The target is a bacterial DinB-like domain-containing protein.

Target sequence: MKTRVNFLRELLIQAYEGSRWHSFKAAIKGLTPDEALWRPPGGYRGFRWADGSILRIIFHLGADKIVQIATAFGEGAIDWTAMEHRFKAMGGDLEAALQIAQEGHEAALDALAPLSDDDLGVERPYWGGGRMSTGDLFLMLAEHDFYHAGQIQYIRGLYAAQKEASA

Starting nanobody, numbered sequentially along the chain: QVQLQESGGGLVQAGGSLRLSCAGSGRMSEIRVFAWFRQAPGKEREFVSSISLTIALLVYRDSVKGRFTIARDNAANAVYLQMNSLKPEDTAVYYCAAFPRSDNPDYWGQGTQVTVSS

Co-folded model of the target and the binder:
């Protein structure tokens, strides 16, 4: 049966593009290259993949799915270093990041498509050396989209306020 | 509408090899994933391998990793399963399946018998 698989599939879709207010696609509606590159004042201290810009968040959102799916379902040949090199080779711009985001979303959907509810209990390799259930993996990928959509929306609010103050 | 036709099954001795083929026709642009499943007598159908048509993601059931290889031929709208080092427990009817991009139902072939003798 596929009742739980179908729910996870719908959740992935909602998080990426289906939710009119909370999805990744909603968060980036009308986003320009200049806004994507903007960094909030005060600098950034945090994850190595980030620099404070929306551009790096979009790249990370797509690349994380590709790396996680390759680790859990594939042979693990695609890692973070490979994704950084690929992003740079593609031009390292908003168009490249959006393409990687789309590919990450498709990778998650493609990995889920042939599964049944019984497969969701199967433990799989997880980035960082651990293991997790197949169901938890897909749940995490969906929640990750909502999480970053929130960050993007917040940065866009800061960008808009900064532009208004500079006018 | 997508139609799937399997071929390449048969009888082989343990340790032998077979290559299954799945030819697809119809609205193939709707398909995101091809997969192979198998069903032994008295058992439930089980996943064997899949290939994404969107990205080059290959997935294998643990018990066939290193022995089976899934590949596609884009020009022929075909998917292959190369089965090496076959074991008696690989004996089953093998089914090709196609999973659409939309909410449309999955498509299934009629199956091809693989029998591995000791």
């Amino acid at each position: 049966m596929k009742t739980r698989v179908n729910f996870l599939r719908e959740l992935l879709i909602q998080a990426y593009e289906g939710s009119r207010w909370h999805s990744f696609k909603a968060a980036i509606k009308g986003l320009t290259p200049d806004e994507a590159l903007w960094r909030p004042p005060g600098g950034y201290r945090g994850f190595r993949w980030a620099d404070g810009s929306i551009l790096r968040i979009i790249f990370h959102l797509g690349a994380d799915k590709i790396v996680q799916i390759a680790t859990a379902f594939g042979e693990g040949a695609i890692d973070w270093t490979a994704m950084e090199h690929r992003f740079k080779a593609m031009g390292g711009d908003l168009e490249a990041a959006l393409q990687i985001a789309q590919e990450g979303h498709e990778a998650a959907l493609d990995a889920l498509a042939p599964l049944s509810d019984d497969d969701l209990g199967v433990e799989r390799p997880y980035w960082g050396g651990g293991r997790m259930s197949t169901g938890d993996l897909f749940l995490m990928l969906a929640e990750h989209d909502f999480y970053h959509a929130g960050q993007i929306q917040y940065i866009r609010g800061l960008y808009a306020a900064q532009k208004e103050a500079s006018a | 509408q997508v139609q799937l036709q399997e071929s390449g099954g048969g009888l082989v001795q343990a340790g032998g090899s077979l290559r299954l083929s799945c030819a697809g026709s119809g609205r193939m642009s709707e398909i995101r994933v091809f997969a192979w499943f198998r069903q032994a007598p008295g058992k439930e159908r089980e996943f064997v391998s899949s290939i994404s048509l969107t990205i080059a993601l290959l997935v294998y059931r643990d018990s066939v990793k290193g022995r089976f290889t899934i590949a596609r031929d884009n020009a022929a709208n075909a998917v292959y399963l190369q089965m090496n080092s076959l074991k008696p427990e690989d004996t089953a009817v093998y089914y090709c399946a196609a999973f659409p991009r939309s909410d449309n139902p999955d498509y299934w072939g009629q199956g091809t018998q693989v029998t591995v003798s000791s």

Every structure and effect described here comes from a computational prediction, and none has been confirmed by experiment.

The mutant A56G+D106E has a strongly favorable predicted effect on binding. Binder position 56, in CDR2, makes no lasting target contact as either alanine or glycine. In CDR3, binder D106 forms a salt bridge with target K2, which the longer glutamate does not maintain. The contacts therefore do not explain the gain. Glycine may let CDR2 adopt a more suitable backbone shape, but neither replacement is tested alone. Both are carried forward, and this mutant becomes the reference, the best design so far.

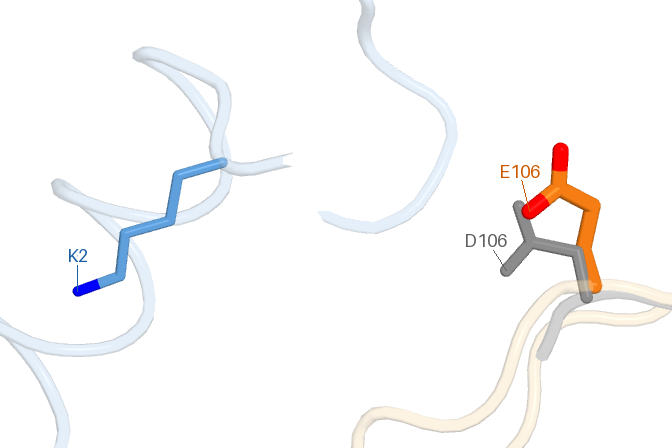
Binder replacement D106E near target K2, with the old side chain in gray, the new one in orange and the target in blue. These views use one predicted model apiece and draw its polar contacts as dashes; the text follows the consensus of the predictions, so the two can differ.

Should R32L+L58T be made, recognition of the target is predicted to deteriorate sharply. Binder R32, in CDR1, forms salt bridges with target E106 and D110 and rests against L109, while binder L58, in CDR2, only grazes target F73 and G74. The mutant cannot be placed reliably on the target. Leucine has no charge to offer the acidic residues, a plausible cause, although L58T may contribute. The reference is unchanged.

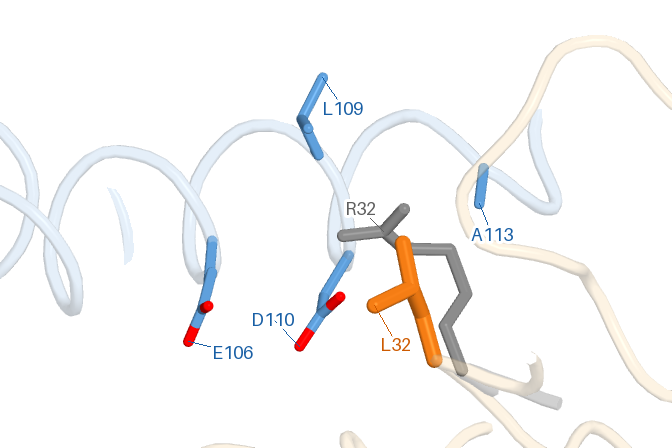
Binder replacement R32L with target E106, L109, D110 and A113.

With S50G+I55L in CDR2, the nanobody is expected to bind much more loosely than the reference. Binder S50 lightly touches target P114, and glycine loses that contact. Binder I55 lies against target E103 and A107, whereas leucine meets I66 and A107. The whole binder shifts, and its S52 loses a hydrogen bond to target D110. Branching one carbon farther from the backbone may make leucine fit differently, though the glycine could also cause the movement. Neither replacement is kept.

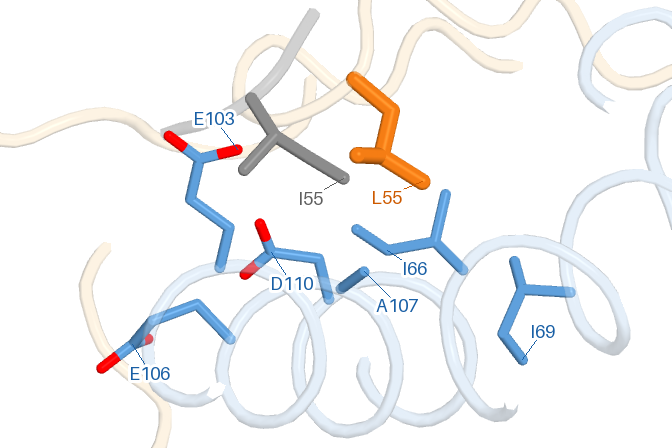
Binder replacement I55L with target I66, E103, A107 and neighboring residues.

In the R32K+L57I mutant, predicted recognition is far poorer. Lysine at binder position 32 keeps the salt bridge to target D110 but loses arginine's contacts with target E106 and L109. Binder position 57, in CDR2, meets target I69 as either leucine or isoleucine. New contacts elsewhere, including a backbone hydrogen bond between binder Y60 and target F73, do not compensate. Arginine's broad guanidinium group probably spans the acidic residues better than lysine's compact amino group. The reference stands.

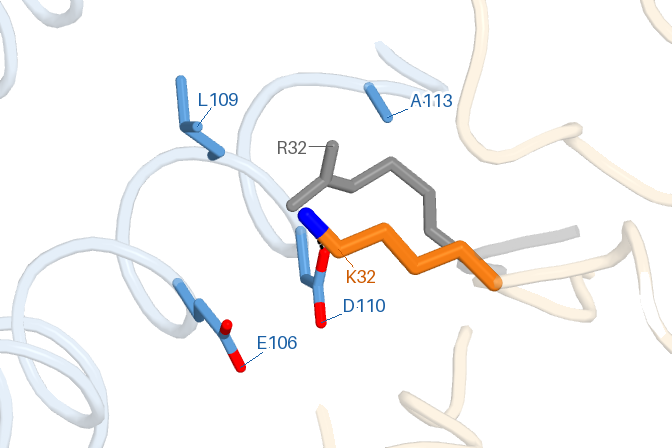
Binder replacement R32K with target E106, L109, D110 and A113.

V33T+L58V, when placed in the reference, shifts modelled binding very unfavorably. Binder V33, in CDR1, sits against target D110, and binder L58 skims target F73 and G74. No dependable binding arrangement emerges for the mutant. Threonine resembles valine in shape but adds a hydroxyl that may be costly to bury, and valine at 58 could disturb the local backbone. The two effects cannot be separated, and both replacements are dropped.

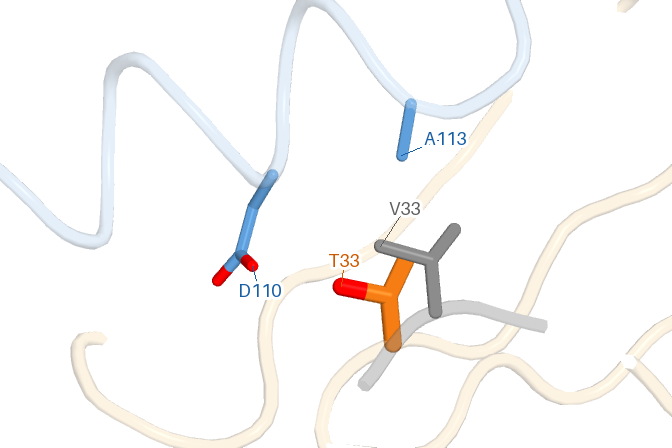
Binder replacement V33T with target D110 and A113.

R101S, applied to this reference, yields a much looser predicted binder. Binder R101, in CDR3, makes only glancing contact with target R9 and E106, yet with serine the position of the nanobody becomes uncertain. Such slight contacts do not account for so large a loss. The reference retains its arginine.

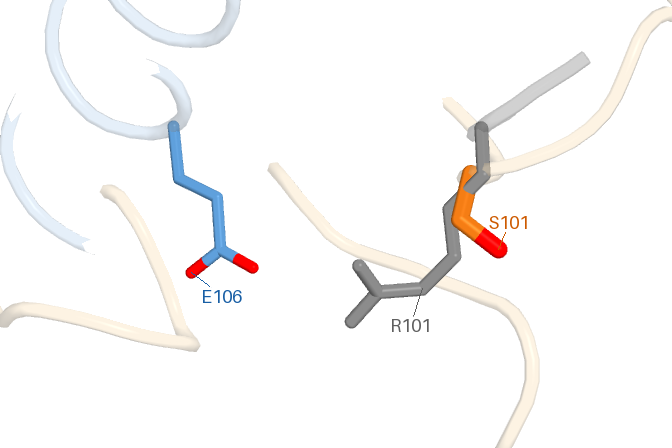
Binder replacement R101S with target E106.

For L57N+R101S, the computed effect on binding is strongly unfavorable. Binder L57 rests on target I69, whereas asparagine merely brushes I69, A107, D110 and A111. Binder S101 holds no steady contact in place of arginine's light ones, and binder R32 and T54 lose their nonpolar contacts with target L109 and E106, respectively. An amide may suit the nonpolar surface at I69 poorly, but R101S alone is already damaging in this reference. The mutant is set aside.

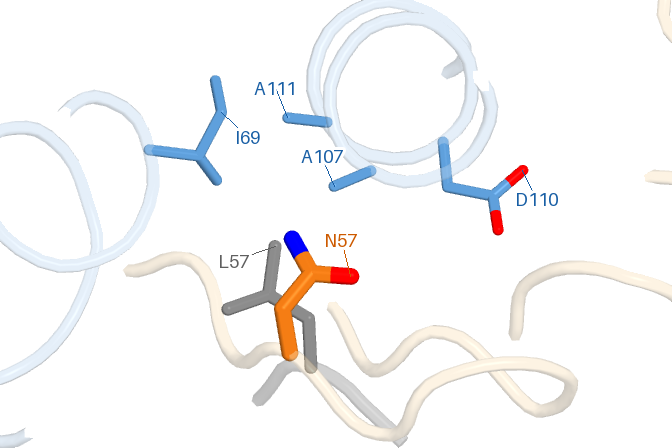
Binder replacement L57N with target I69, A107, D110 and A111.

Should T54A+P105K be made, recognition is predicted to improve. Binder T54, in CDR2, touches target E106 and hydrogen bonds to D110. Alanine lies against both target E106 and A107 and bonds to D110 through its backbone. Binder position 105, in CDR3, has no persistent contact as proline or lysine. Elsewhere, binder V33 gains target P114, binder I55 gains target I66, and binder E106 forms a salt bridge with target K2, while binder R32 and L57 loosen their hold on target L109 and I69. The smaller residue may let CDR2 settle closer to the helix, though P105K could act indirectly on CDR3. This mutant becomes the reference.

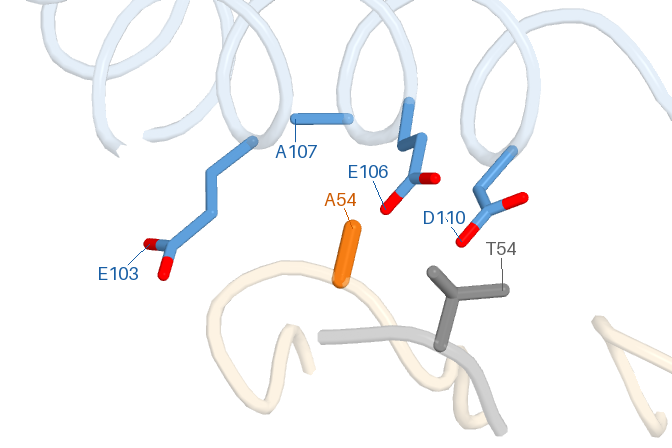
Binder replacement T54A with target E103, E106, A107 and D110.

With A54S+L58K, the nanobody is expected to bind far more loosely. Serine at binder position 54 preserves alanine's contacts and adds a hydrogen bond to target D110. Lysine at binder position 58 still grazes target F73 but no longer G74. The contacts do not explain the loss, although a new hydrogen bond need not repay the cost of stripping water from its partners. Neither replacement is retained.

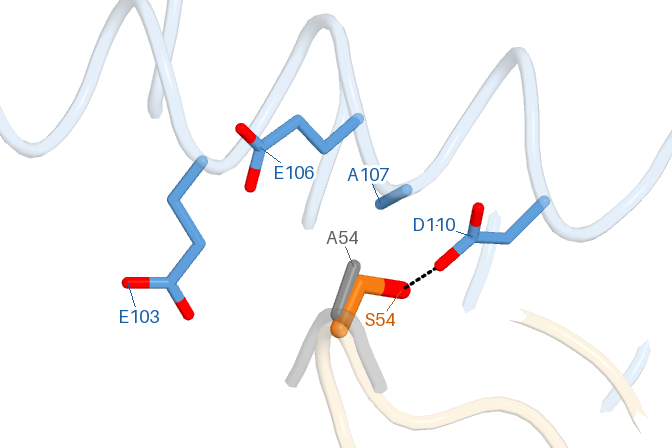
Binder replacement A54S with target E103, E106, A107 and D110.

In the V33P+S52D mutant, computed recognition is much poorer. Binder V33 lies against target D110 and P114, and binder S52, in CDR2, also abuts D110. The mutant finds no well-defined position on the target. Aspartate would put a negative charge beside a carboxylate, and proline restricts the CDR1 backbone, so either could be responsible. The reference stays as it is.

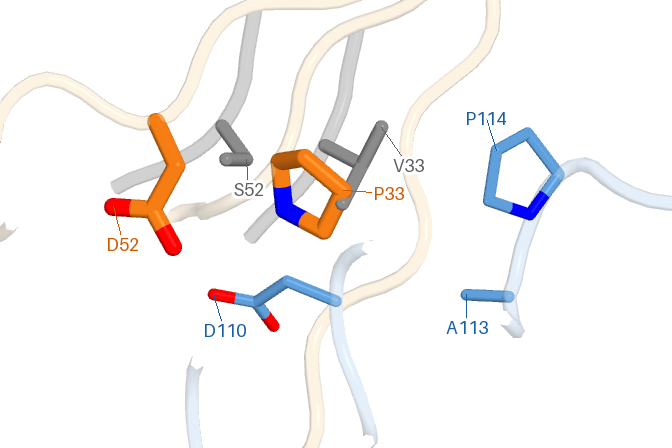
Binder replacements V33P and S52D with target D110, A113 and P114.

L53F+E106Y, when placed in the reference, shifts predicted binding steeply downward. Binder position 53, in CDR2, only skims target D110 with either side chain. Binder E106 gives up its salt bridge to target K2 for a faint contact between tyrosine and target A113. The lost charge may matter, but the first mutant improved without a steady bridge here, so the added aromatic bulk is also suspect. Both replacements are discarded.

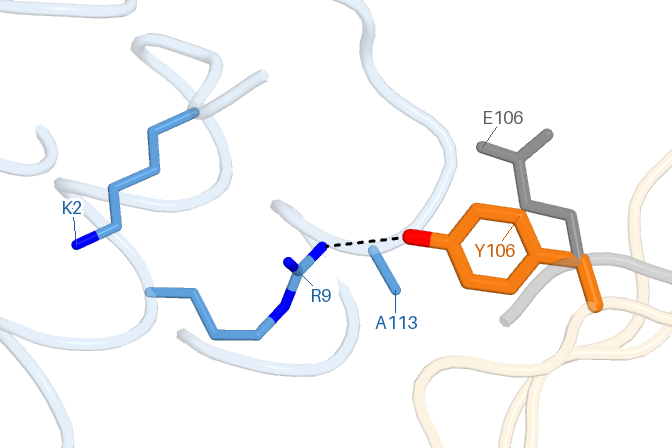
Binder replacement E106Y with target K2, R9 and A113.

L58K+P100N, applied to this binder, yields a looser modelled interaction. Binder K58 again keeps only a light touch on target F73, losing G74, and binder position 100, in CDR3, has no stable contact before or after. The contacts say little about the decline, which may reflect the shape of the nanobody itself, since proline stiffens a loop. The reference is kept.

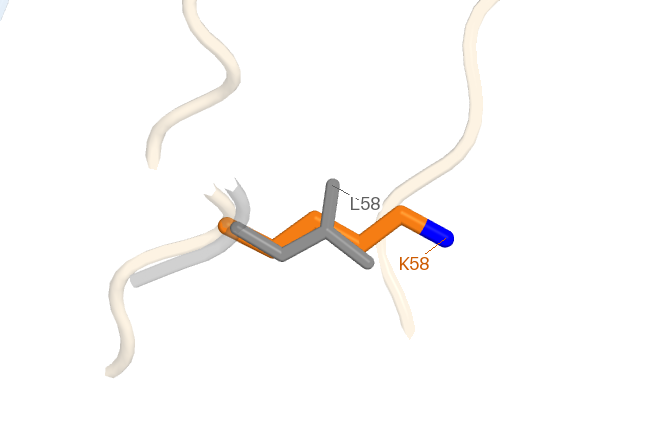
Binder replacement L58K, with no target residue close enough to be drawn.

For I55V+N104D, the predicted effect is markedly unfavorable. Binder I55 reaches target I66, I78 and A107, while the shorter valine meets E103 and A107 and misses the isoleucines. In CDR3, binder D104 hydrogen bonds to target N6, where asparagine only brushed N6 and R9. Binder A54, however, loses its contacts with target E106, A107 and D110. The length of isoleucine probably helps seat CDR2, though its role is not isolated. The mutant is not carried forward.

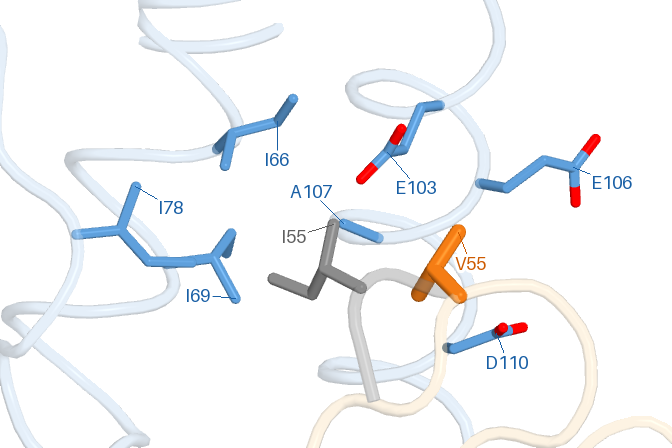
Binder replacement I55V with target I66, I78, E103, A107 and neighboring residues.

Should A54T+L57W be made, recognition is expected to deteriorate. Binder T54 hydrogen bonds to target D110 but lacks alanine's backbone bond and its contacts with target E106 and A107. Binder L57 only skirts target I69, A70, F73 and G74, whereas tryptophan presses against I66, I69, A70, I78 and A107. Meanwhile, binder I55 loses target I66 and binder V33 loses target P114, though other contacts form. The large ring may displace its neighbors, and the return to threonine may undo the earlier gain. The reference remains.

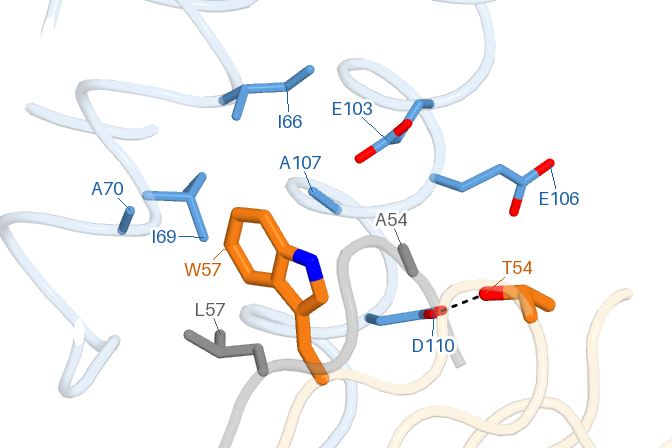
Binder replacements L57W and A54T with target I66, I69, A70, E106, A107, D110 and nearby E103.

With A54Y alone, the nanobody is predicted to bind much more weakly. Tyrosine keeps none of alanine's contacts with target E106, A107 and D110, and neighboring binder I55 loses target I66. This single replacement suggests that there is too little room for a ring where CDR2 approaches the helix. Alanine stays in the reference.

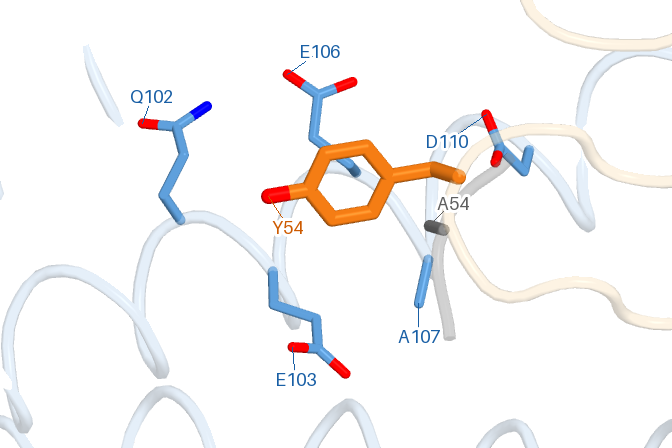
Binder replacement A54Y with target Q102, E103, E106, A107 and D110.

In the F99L mutant, modelled recognition is far poorer. Binder position 99, in CDR3, rests on target A113 and P114 with either residue, but the effects spread. Binder V33 loses target P114, and binder A54 loses target A107 and its backbone bond to D110. New contacts from binder L57 to target I69 and from binder K65 to target G74 do not offset this. The flat ring probably sets the angle of the nanobody in a way that leucine cannot. F99 is retained.

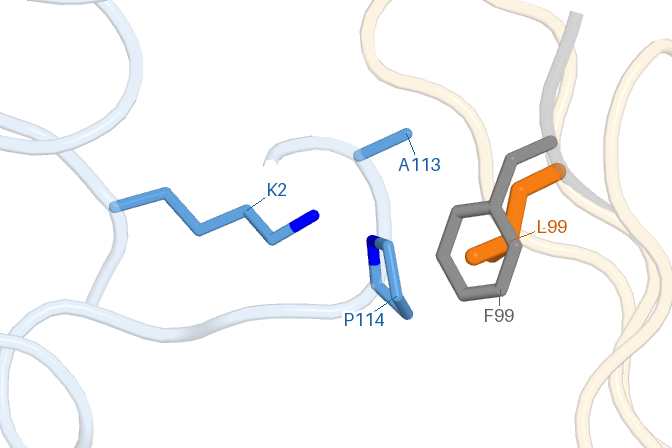
Binder replacement F99L with target K2, A113 and P114.

R101S, when placed in the present reference, shifts predicted binding favorably. Binder R101 here forms a salt bridge with target E106. Serine gives this up, but nestles against target L109 and hydrogen bonds to D110, while binder I55 gains a backbone hydrogen bond to target E103. The same replacement was very harmful before T54A+P105K, so its value depends on that pair, which may position CDR3 so that a short side chain can reach the helix. This mutant becomes the reference.

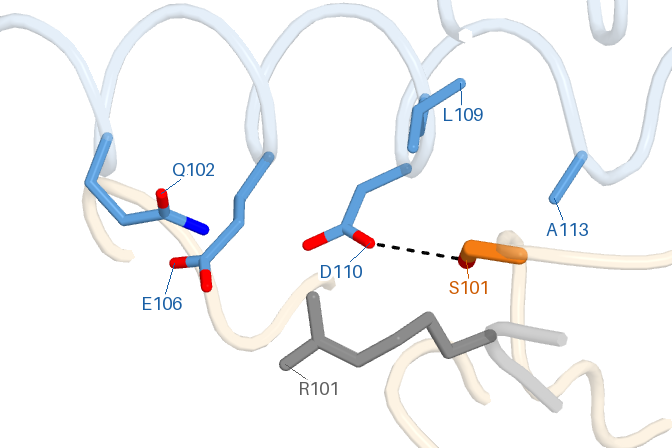
Binder replacement R101S with target Q102, E106, L109, D110 and A113.

The best design overall thus carries T54A+A56G+R101S+P105K+D106E. It is predicted to bind far better than the starting nanobody, and its interface is modelled with confidence.

Final sequence: QVQLQESGGGLVQAGGSLRLSCAGSGRMSEIRVFAWFRQAPGKEREFVSSISLAIGLLVYRDSVKGRFTIARDNAANAVYLQMNSLKPEDTAVYYCAAFPSSDNKEYWGQGTQVTVSS

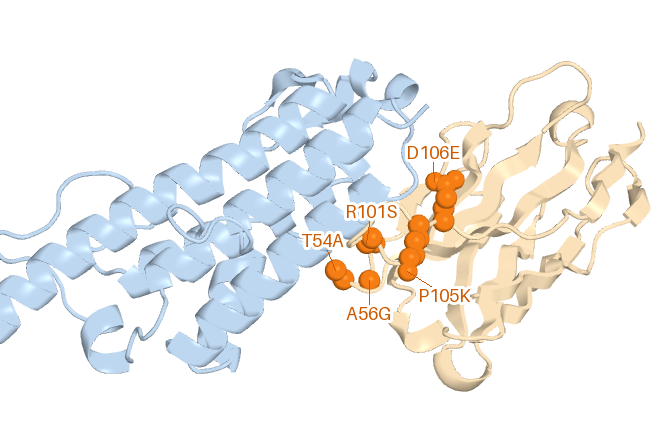
The final complex, with the target in pale blue, the binder in pale orange and the side chains that differ from the start as orange spheres.

The predictions favor a binder built around the acidic helix face that carries target E106 and D110. They favor arginine at binder position 32 to pair with both carboxylates, valine at 33 against target D110 and P114, and small, uncharged residues close to the helix at 52 and 54, with alanine the best tried at 54. Serine at binder position 101 joins this group only in the presence of T54A+P105K.

Around that center, the predictions favor nonpolar side chains of particular shapes: binder I55 against target I66, I78 and A107, binder L57 and V59 against target F73, and binder F99 on target A113 and P114. Salt bridges from binder K65 to target E75 and from binder E106 to target K2 line the edges, and binder G56 belongs to the pair with the largest computed gain.

The clearest things to avoid are a bulky ring at binder position 54 and leucine in place of F99. Evidence from paired replacements also argues against removing R32, reshaping I55, replacing L58 or placing an acid beside target D110. Overall, the predictions favor keeping the loops closely seated on the helix over adding a hydrogen bond or a larger side chain.